# Mutating a minibinder against the regulatory protein MarR

The target is the regulatory protein MarR from an unclassified Ruminococcus.

Target sequence: MNGLDHFDFFVTMLMKNHKNVQKLLENILPECGLKHVSIMCIRLITVSESGLSASELGSIFVYDKALISRTLRDLQERGYICRNPEDDGLSRGYRMVLTEKGRELAENMSAAISELTAEVSADIPQSDIEVFYNTSVRLSENLIKYAKEIKKNAHENSADTTDQLKQEV

Starting minibinder: SELALKVKVHLFMLGLKPSSPESKALVRMVEEMKEKGVSLEEVERKIAEFFREHGLPESYAEIIFNAIKFLFE

This is the structural model for those sequences.
């Protein structure tokens, strides 16, 4: 079998897993009323000690920058994040860090997610999970590269066609 | 840098602390290899060696390498 010969299976499983993970995440701390994007922003902001900007979070997520920016504004209004006071204010916007309230929430999230993950994966061997992670990373990077190549080729072909038509006139 | 962020994100997703001395050393090592134009084969070997030397699973080294390999092209 040659990679992704079963396109419909692959796409359907991605969509189902994405939807079900969203539902699970939104129910781990229901009293907070947080959407899955909010939860992921809180967790990923700690990747860098100086925090992350909306642009940097956008480079990690599939969601557009406008949604991420609104999500960060809401989290800031709720007191979970704040602007890093040592941020140099580059053109990409300010980096956000967790407040003390935000760190407490992130710890509660981590505990709940660990319990959820253990339950969901209890019957799956750890070696299979590690193969899945590696394969998922490889596939993600291949898809990003191929999408860039398709877009580059479309622009070049459009430019070549336009130039060719102008020369024939 | 895009390379540093990718390494930190994937370390985080593997349950490692990006702020640890080991994680910072890995990030710096990978950035230096890119600046020097090190071959992909040597990058892969050096990452695997790093994880082995620090008692970390070599399967994690493979994940990190695959996450960043196209930034070396």
């Amino acid at each position: 079998m040659n990679g992704l010969d079963h396109f419909d299976f692959f796409v359907t499983m991605l969509m189902k897993n994405h939807k079900n993970v969203q539902k699970l995440l939104e129910n781990i701390l229901p009293e907070c009323g947080l959407k899955h994007v909010s939860i992921m922003c809180i967790r990923l902001i700690t990747v860098s000690e100086s925090g992350l900007s909306a642009s940097e979070l956008g480079s990690i997520f599939v969601y557009d920058k406008a949604l991420i920016s609104r999500t960060l504004r809401d989290l800031q209004e709720r007191g979970y994040i704040c602007r890093n006071p040592e941020d140099d204010g580059l053109s990409r916007g300010y980096r956000m860090v967790l407040t003390e309230k935000g760190r407490e929430l992130a710890e509660n999230m981590s505990a709940a997610i660990s319990e959820l993950t253990a339950e969901v994966s209890a019957d799956i061997p750890q070696s299979d999970i590690e193969v899945f992670y590696n394969t998922s990373v490889r596939l993600s990077e291949n898809l990003i590269k191929y999408a860039k190549e398709i877009k580059k080729n479309a622009h070049e072909n459009s430019a070549d066609t336009t130039d060719q038509l102008k020369q024939e006139v | 840098s895009e390379l540093a962020l990718k390494v930190k994100v994937h370390l985080f997703m593997l349950g490692l602390k990006p702020s640890s001395p080991e994680s910072k050393a890995l990030v710096r090592m990978v950035e230096e290899m890119k600046e020097k134009g090190v071959s992909l084969e040597e990058v892969e070997r050096k990452i695997a060696e790093f994880f082995r030397e620090h008692g970390l699973p070599e399967s994690y080294a493979e994940i990190i390498f695959n996450a960043i390999k196209f930034l070396f092209e």

Every structure and outcome here is a computational prediction about the interface, and nothing has been measured.

## Round 1: N66D and E73M

What happens when the binder takes on N66D and E73M? It ranks worse than the starting design, which remains the parent sequence. In helix 4, D66 keeps asparagine's hydrogen bond to target N134 and contact with target R138. At the binder's tail, methionine gives up a salt bridge with target K145, a plausible source of the drop.

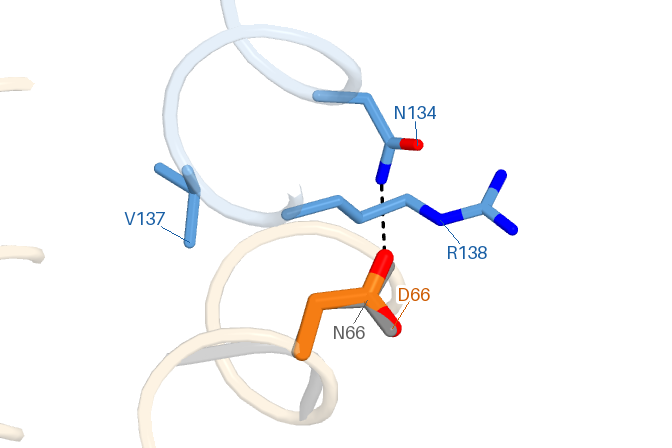
N66D beside target N134, V137 and R138, with the old side chain in gray, the new one in orange and target residues in blue. Throughout, dashed lines are the polar contacts of just the one model drawn; only those that persist from model to model count as bonds in the text.

## Round 2: H10W and I63Q

How do H10W and I63Q fare? They score far below the parent sequence, and the binder cannot be placed reliably. H10, in helix 1, only grazed target V137, while I63, in helix 4, rested against target Y133 and N134. Either tryptophan's bulk or glutamine's polarity could be responsible.

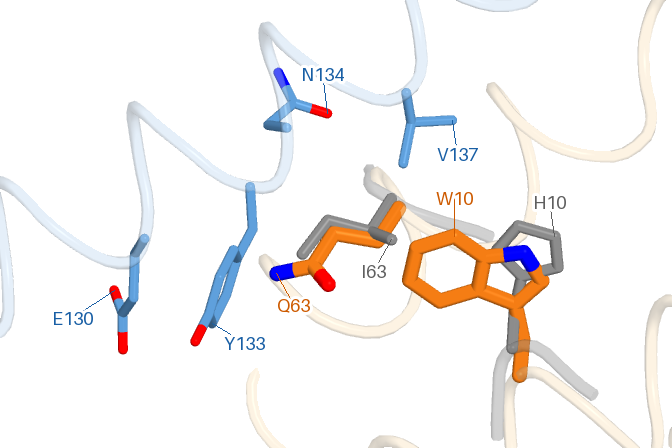
I63Q and H10W with target E130, Y133, N134 and V137.

## Round 3: L5H and E62S

What about L5H with E62S? The predicted effect is strongly negative, and the binding position becomes uncertain. In helix 1, L5 lay against target E56, and in helix 4, E62 hydrogen-bonded to target N134. Histidine may fit poorly in leucine's place, and serine may be too short to reach.

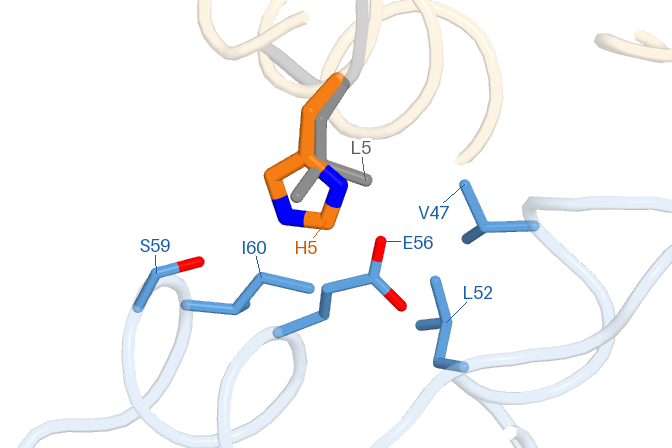
L5H laid onto the parent sequence's pose, near target L52, E56 and I60.

## Round 4: K69L and E73D

Where do K69L and E73D leave the design? It scores below the parent sequence. Leucine removes a positive charge on helix 4 near target R138, which should ease repulsion. But the shorter D73 only brushes target K145, so the salt bridge is lost, as in round 1.

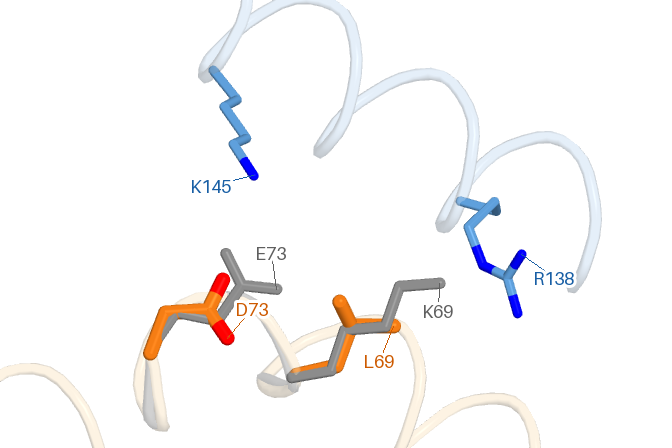
E73D and K69L with target R138 and K145.

## Round 5: V9A and F12H

What do V9A and F12H do in helix 1? The pair ranks far worse, with no dependable placement on the target. V9 touched target I60, and F12 sat against target R43, L44 and V47. Both mutations reduce the hydrophobic surface that probably holds the helix on this patch.

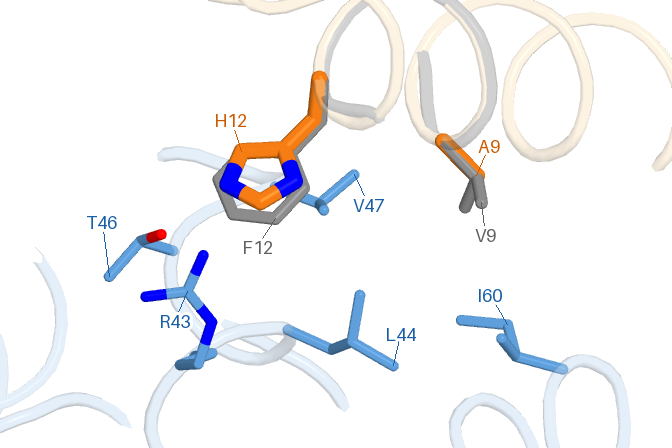
F12H and V9A laid onto the parent sequence's pose, facing target R43, L44, V47 and I60.

## Round 6: P57K and K69R

How does the binder respond to P57K and K69R? It ranks better and becomes the new parent sequence. The loop residue P57 had no lasting target contact, whereas lysine forms a salt bridge with target E130. R69 stays positive but no longer lingers near target R138. Added attraction, reduced repulsion or both could explain the gain.

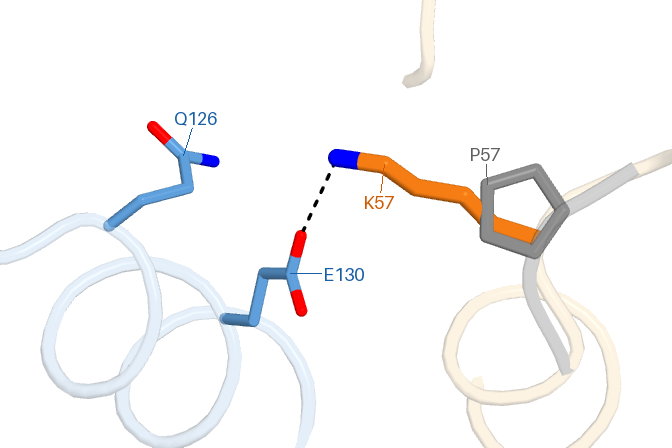
P57K with target Q126 and E130.

## Round 7: V9A and F70L

What comes of combining V9A with F70L? The design scores far below the parent sequence. A9 still meets target I60, and L70, in helix 4, still meets target E141 and K145, though binder S59 loses its hydrogen bond to target E130. The contacts hardly explain so large a fall, but the smaller side chains may fit less snugly.

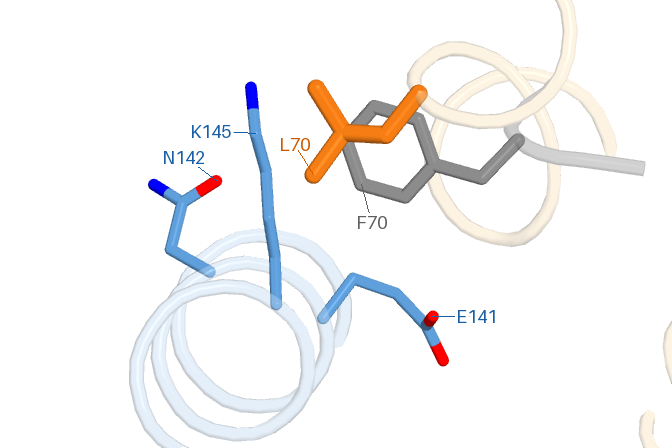
F70L with target E141, N142 and K145.

## Round 8: S59I and F70N

And S59I with F70N, both in helix 4? The predicted effect is large and negative, and the binder sits differently. Position 59 trades its hydrogen bond to target E130 for contacts with target S50 and L52. N70 finds no regular partner, so losing the ring against target E141 and K145 may have freed the helix to move.

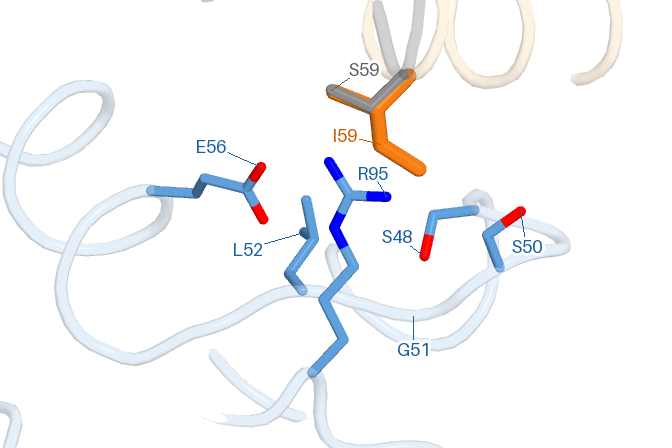
S59I with the old binder laid onto the new pose, near target S50, G51 and L52.

## Round 9: K57E and I63Q

Which way do K57E and I63Q move the design? It ranks far worse, and its pose is unresolved. Glutamate probably repels target E130, lysine's former salt-bridge partner. I63Q again removes a hydrophobic side chain from beside target Y133, though neither round tests it alone.

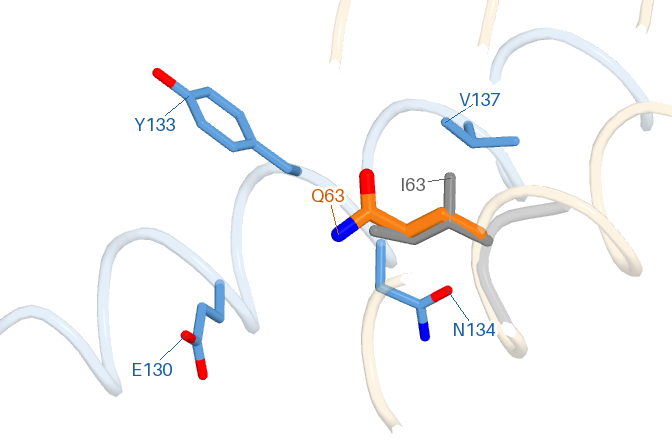
I63Q with target E130, Y133, N134 and V137.

## Round 10: S59I and A61G

What if S59I comes with A61G? This pair scores above the parent sequence and is carried forward. Isoleucine replaces serine's hydrogen bond with packing against target E130 and N134, while position 61, also in helix 4, stays off the interface. Binder V9 gains contact with target V47, and binder Y60 with target E130, suggesting a closer fit.

Neither mutation can take sole credit, but F70N now looks the likelier cause of the fall in round 8.

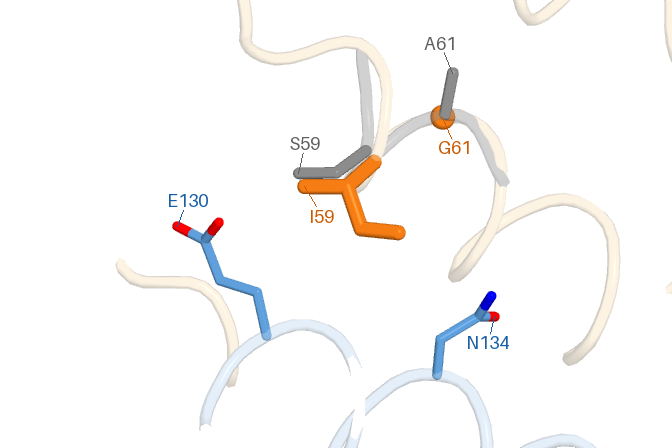
S59I and A61G with target E130 and N134.

## Round 11: K6N and E62Y

How do K6N and E62Y compare with the new parent sequence? They rank far worse. In helix 1, position 6 loses its salt bridge with target E141, and Y62 merely skims target N134, where glutamate made a hydrogen bond. Binder S19 and F70 also lose touch with target E49 and K145, respectively. A new hydrogen bond from binder Y60 to target E130 apparently cannot compensate.

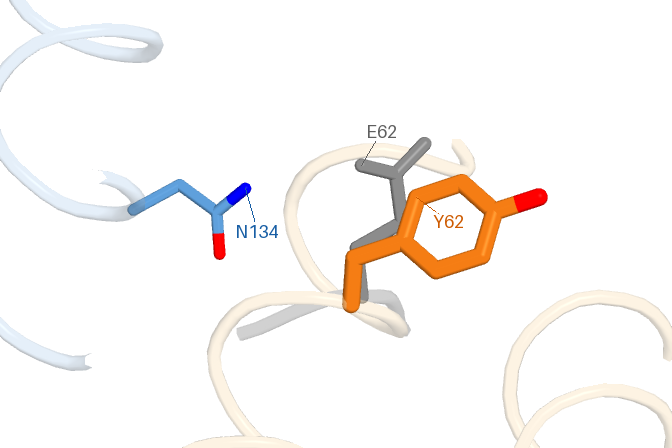
E62Y beside target N134.

## Round 12: K24R and F65Y

What is the effect of K24R and F65Y? The design ranks about the same, so the parent sequence stays. In helix 2, arginine turns a glancing contact with target E49 into a salt bridge, while position 65, in helix 4, has no consistent target contact either way. An extra salt bridge does not guarantee a gain.

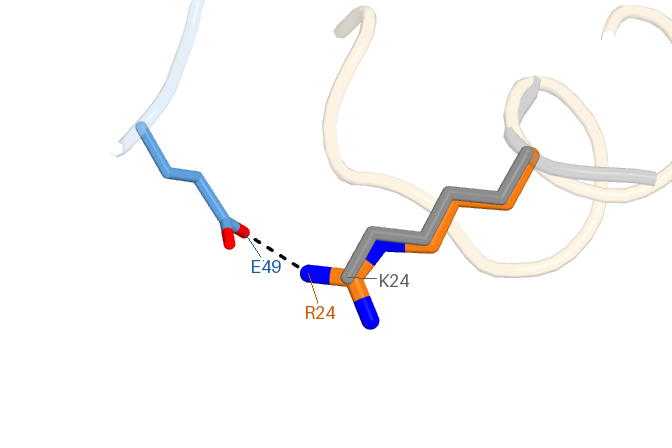
K24R beside target E49.

## Round 13: L5H and F12Y

How does helix 1 take L5H and F12Y? The predicted effect is negative. Position 5 shifts from target E56 and I60 to target L52, and Y12 keeps target V47 but loses R43 and L44. Binder H10, M13 and L14 now engage target Y133, while binder V9 and S19 lose their contacts. The more polar side chains seem to pull the helix out of its hydrophobic seat.

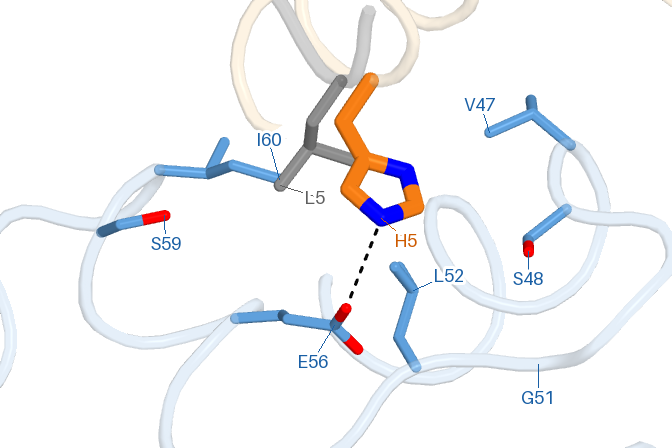
L5H with target V47, L52, E56 and I60.

## Round 14: I59E and A67M

What follows from I59E and A67M in helix 4? The variant scores far below the parent sequence. Where isoleucine nestled against target E130 and N134, glutamate brings two negative charges together, the likeliest cause. M67 meets target V137 more fully than alanine did, but binder V9 loses target V47.

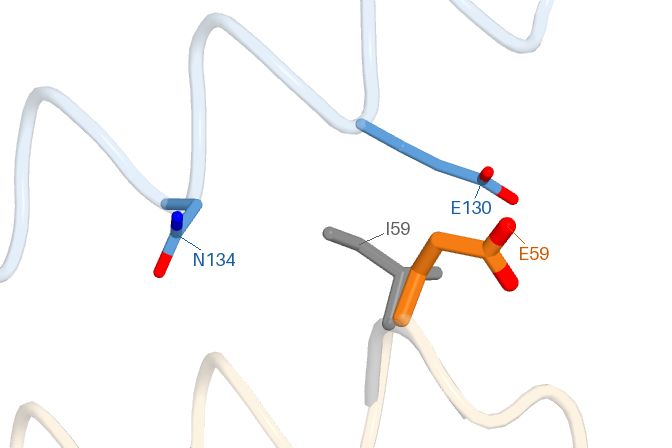
I59E with target E130 and N134.

## Round 15: F12N and I63Y

Where do F12N and I63Y land? They rank far worse than the parent sequence. The small, polar N12 retains only target V47, losing R43 and L44, and binder V9 slips off V47. Y63 keeps target Y133 but swaps N134 for V137. New contacts from binder I59 to target V131 and binder Y60 to target E130 do not appear to offset the lost packing.

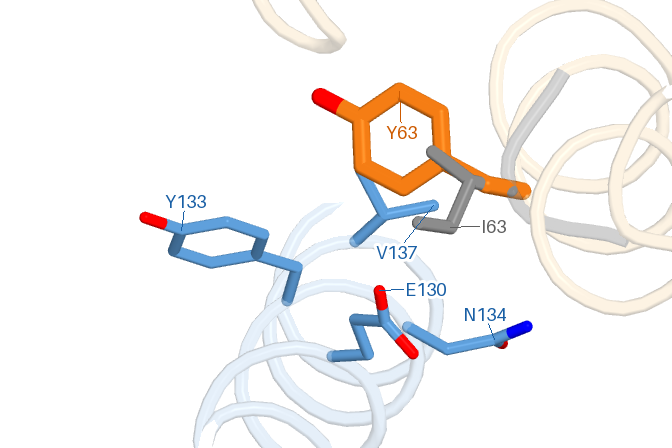
I63Y with target E130, Y133, N134 and V137.

## The final design: P57K, S59I, A61G and K69R

The best design comes from round 10. It ranks far better than the start, and its interface is predicted with confidence.

Final sequence: SELALKVKVHLFMLGLKPSSPESKALVRMVEEMKEKGVSLEEVERKIAEFFREHGLKEIYGEIIFNAIRFLFE

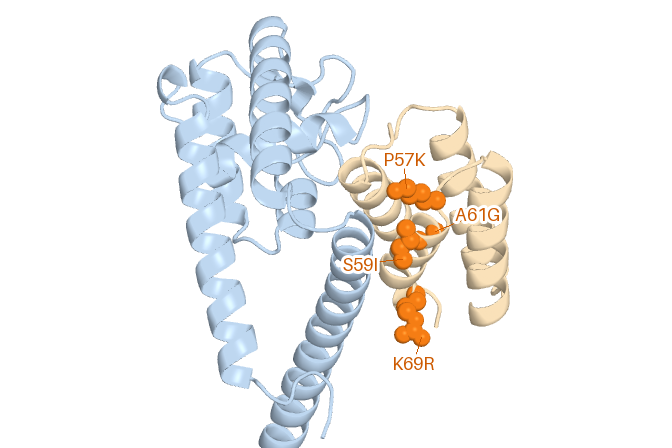
The final complex, with the target in pale blue, the binder in pale orange and the mutated side chains as orange spheres.

## What this target wants from a binder

The predictions favor a binder that grips with helices 1 and 4, although the mutations came in pairs, so each position's preference is an inference. On helix 1, they favor hydrophobic L5, V9 and F12 over the target patch around L44, V47 and I60, with a positive K6 facing target E141.

Around target E130, they favor a positive residue at binder position 57 and a hydrophobic one at 59, alongside Y60. Further along helix 4, I63 covers target Y133, polar E62 and N66 hydrogen-bond to target N134, and aromatic F70 lies across target E141, N142 and K145. Glutamate is also favored at binder position 73, though its salt bridge is absent from the final model.

The predictions argue against negative charges at binder positions 57 and 59, and against smaller or more polar replacements at 5, 9, 12, 63 and 70. Every variant with such a change ranks worse, even when it gains contacts elsewhere.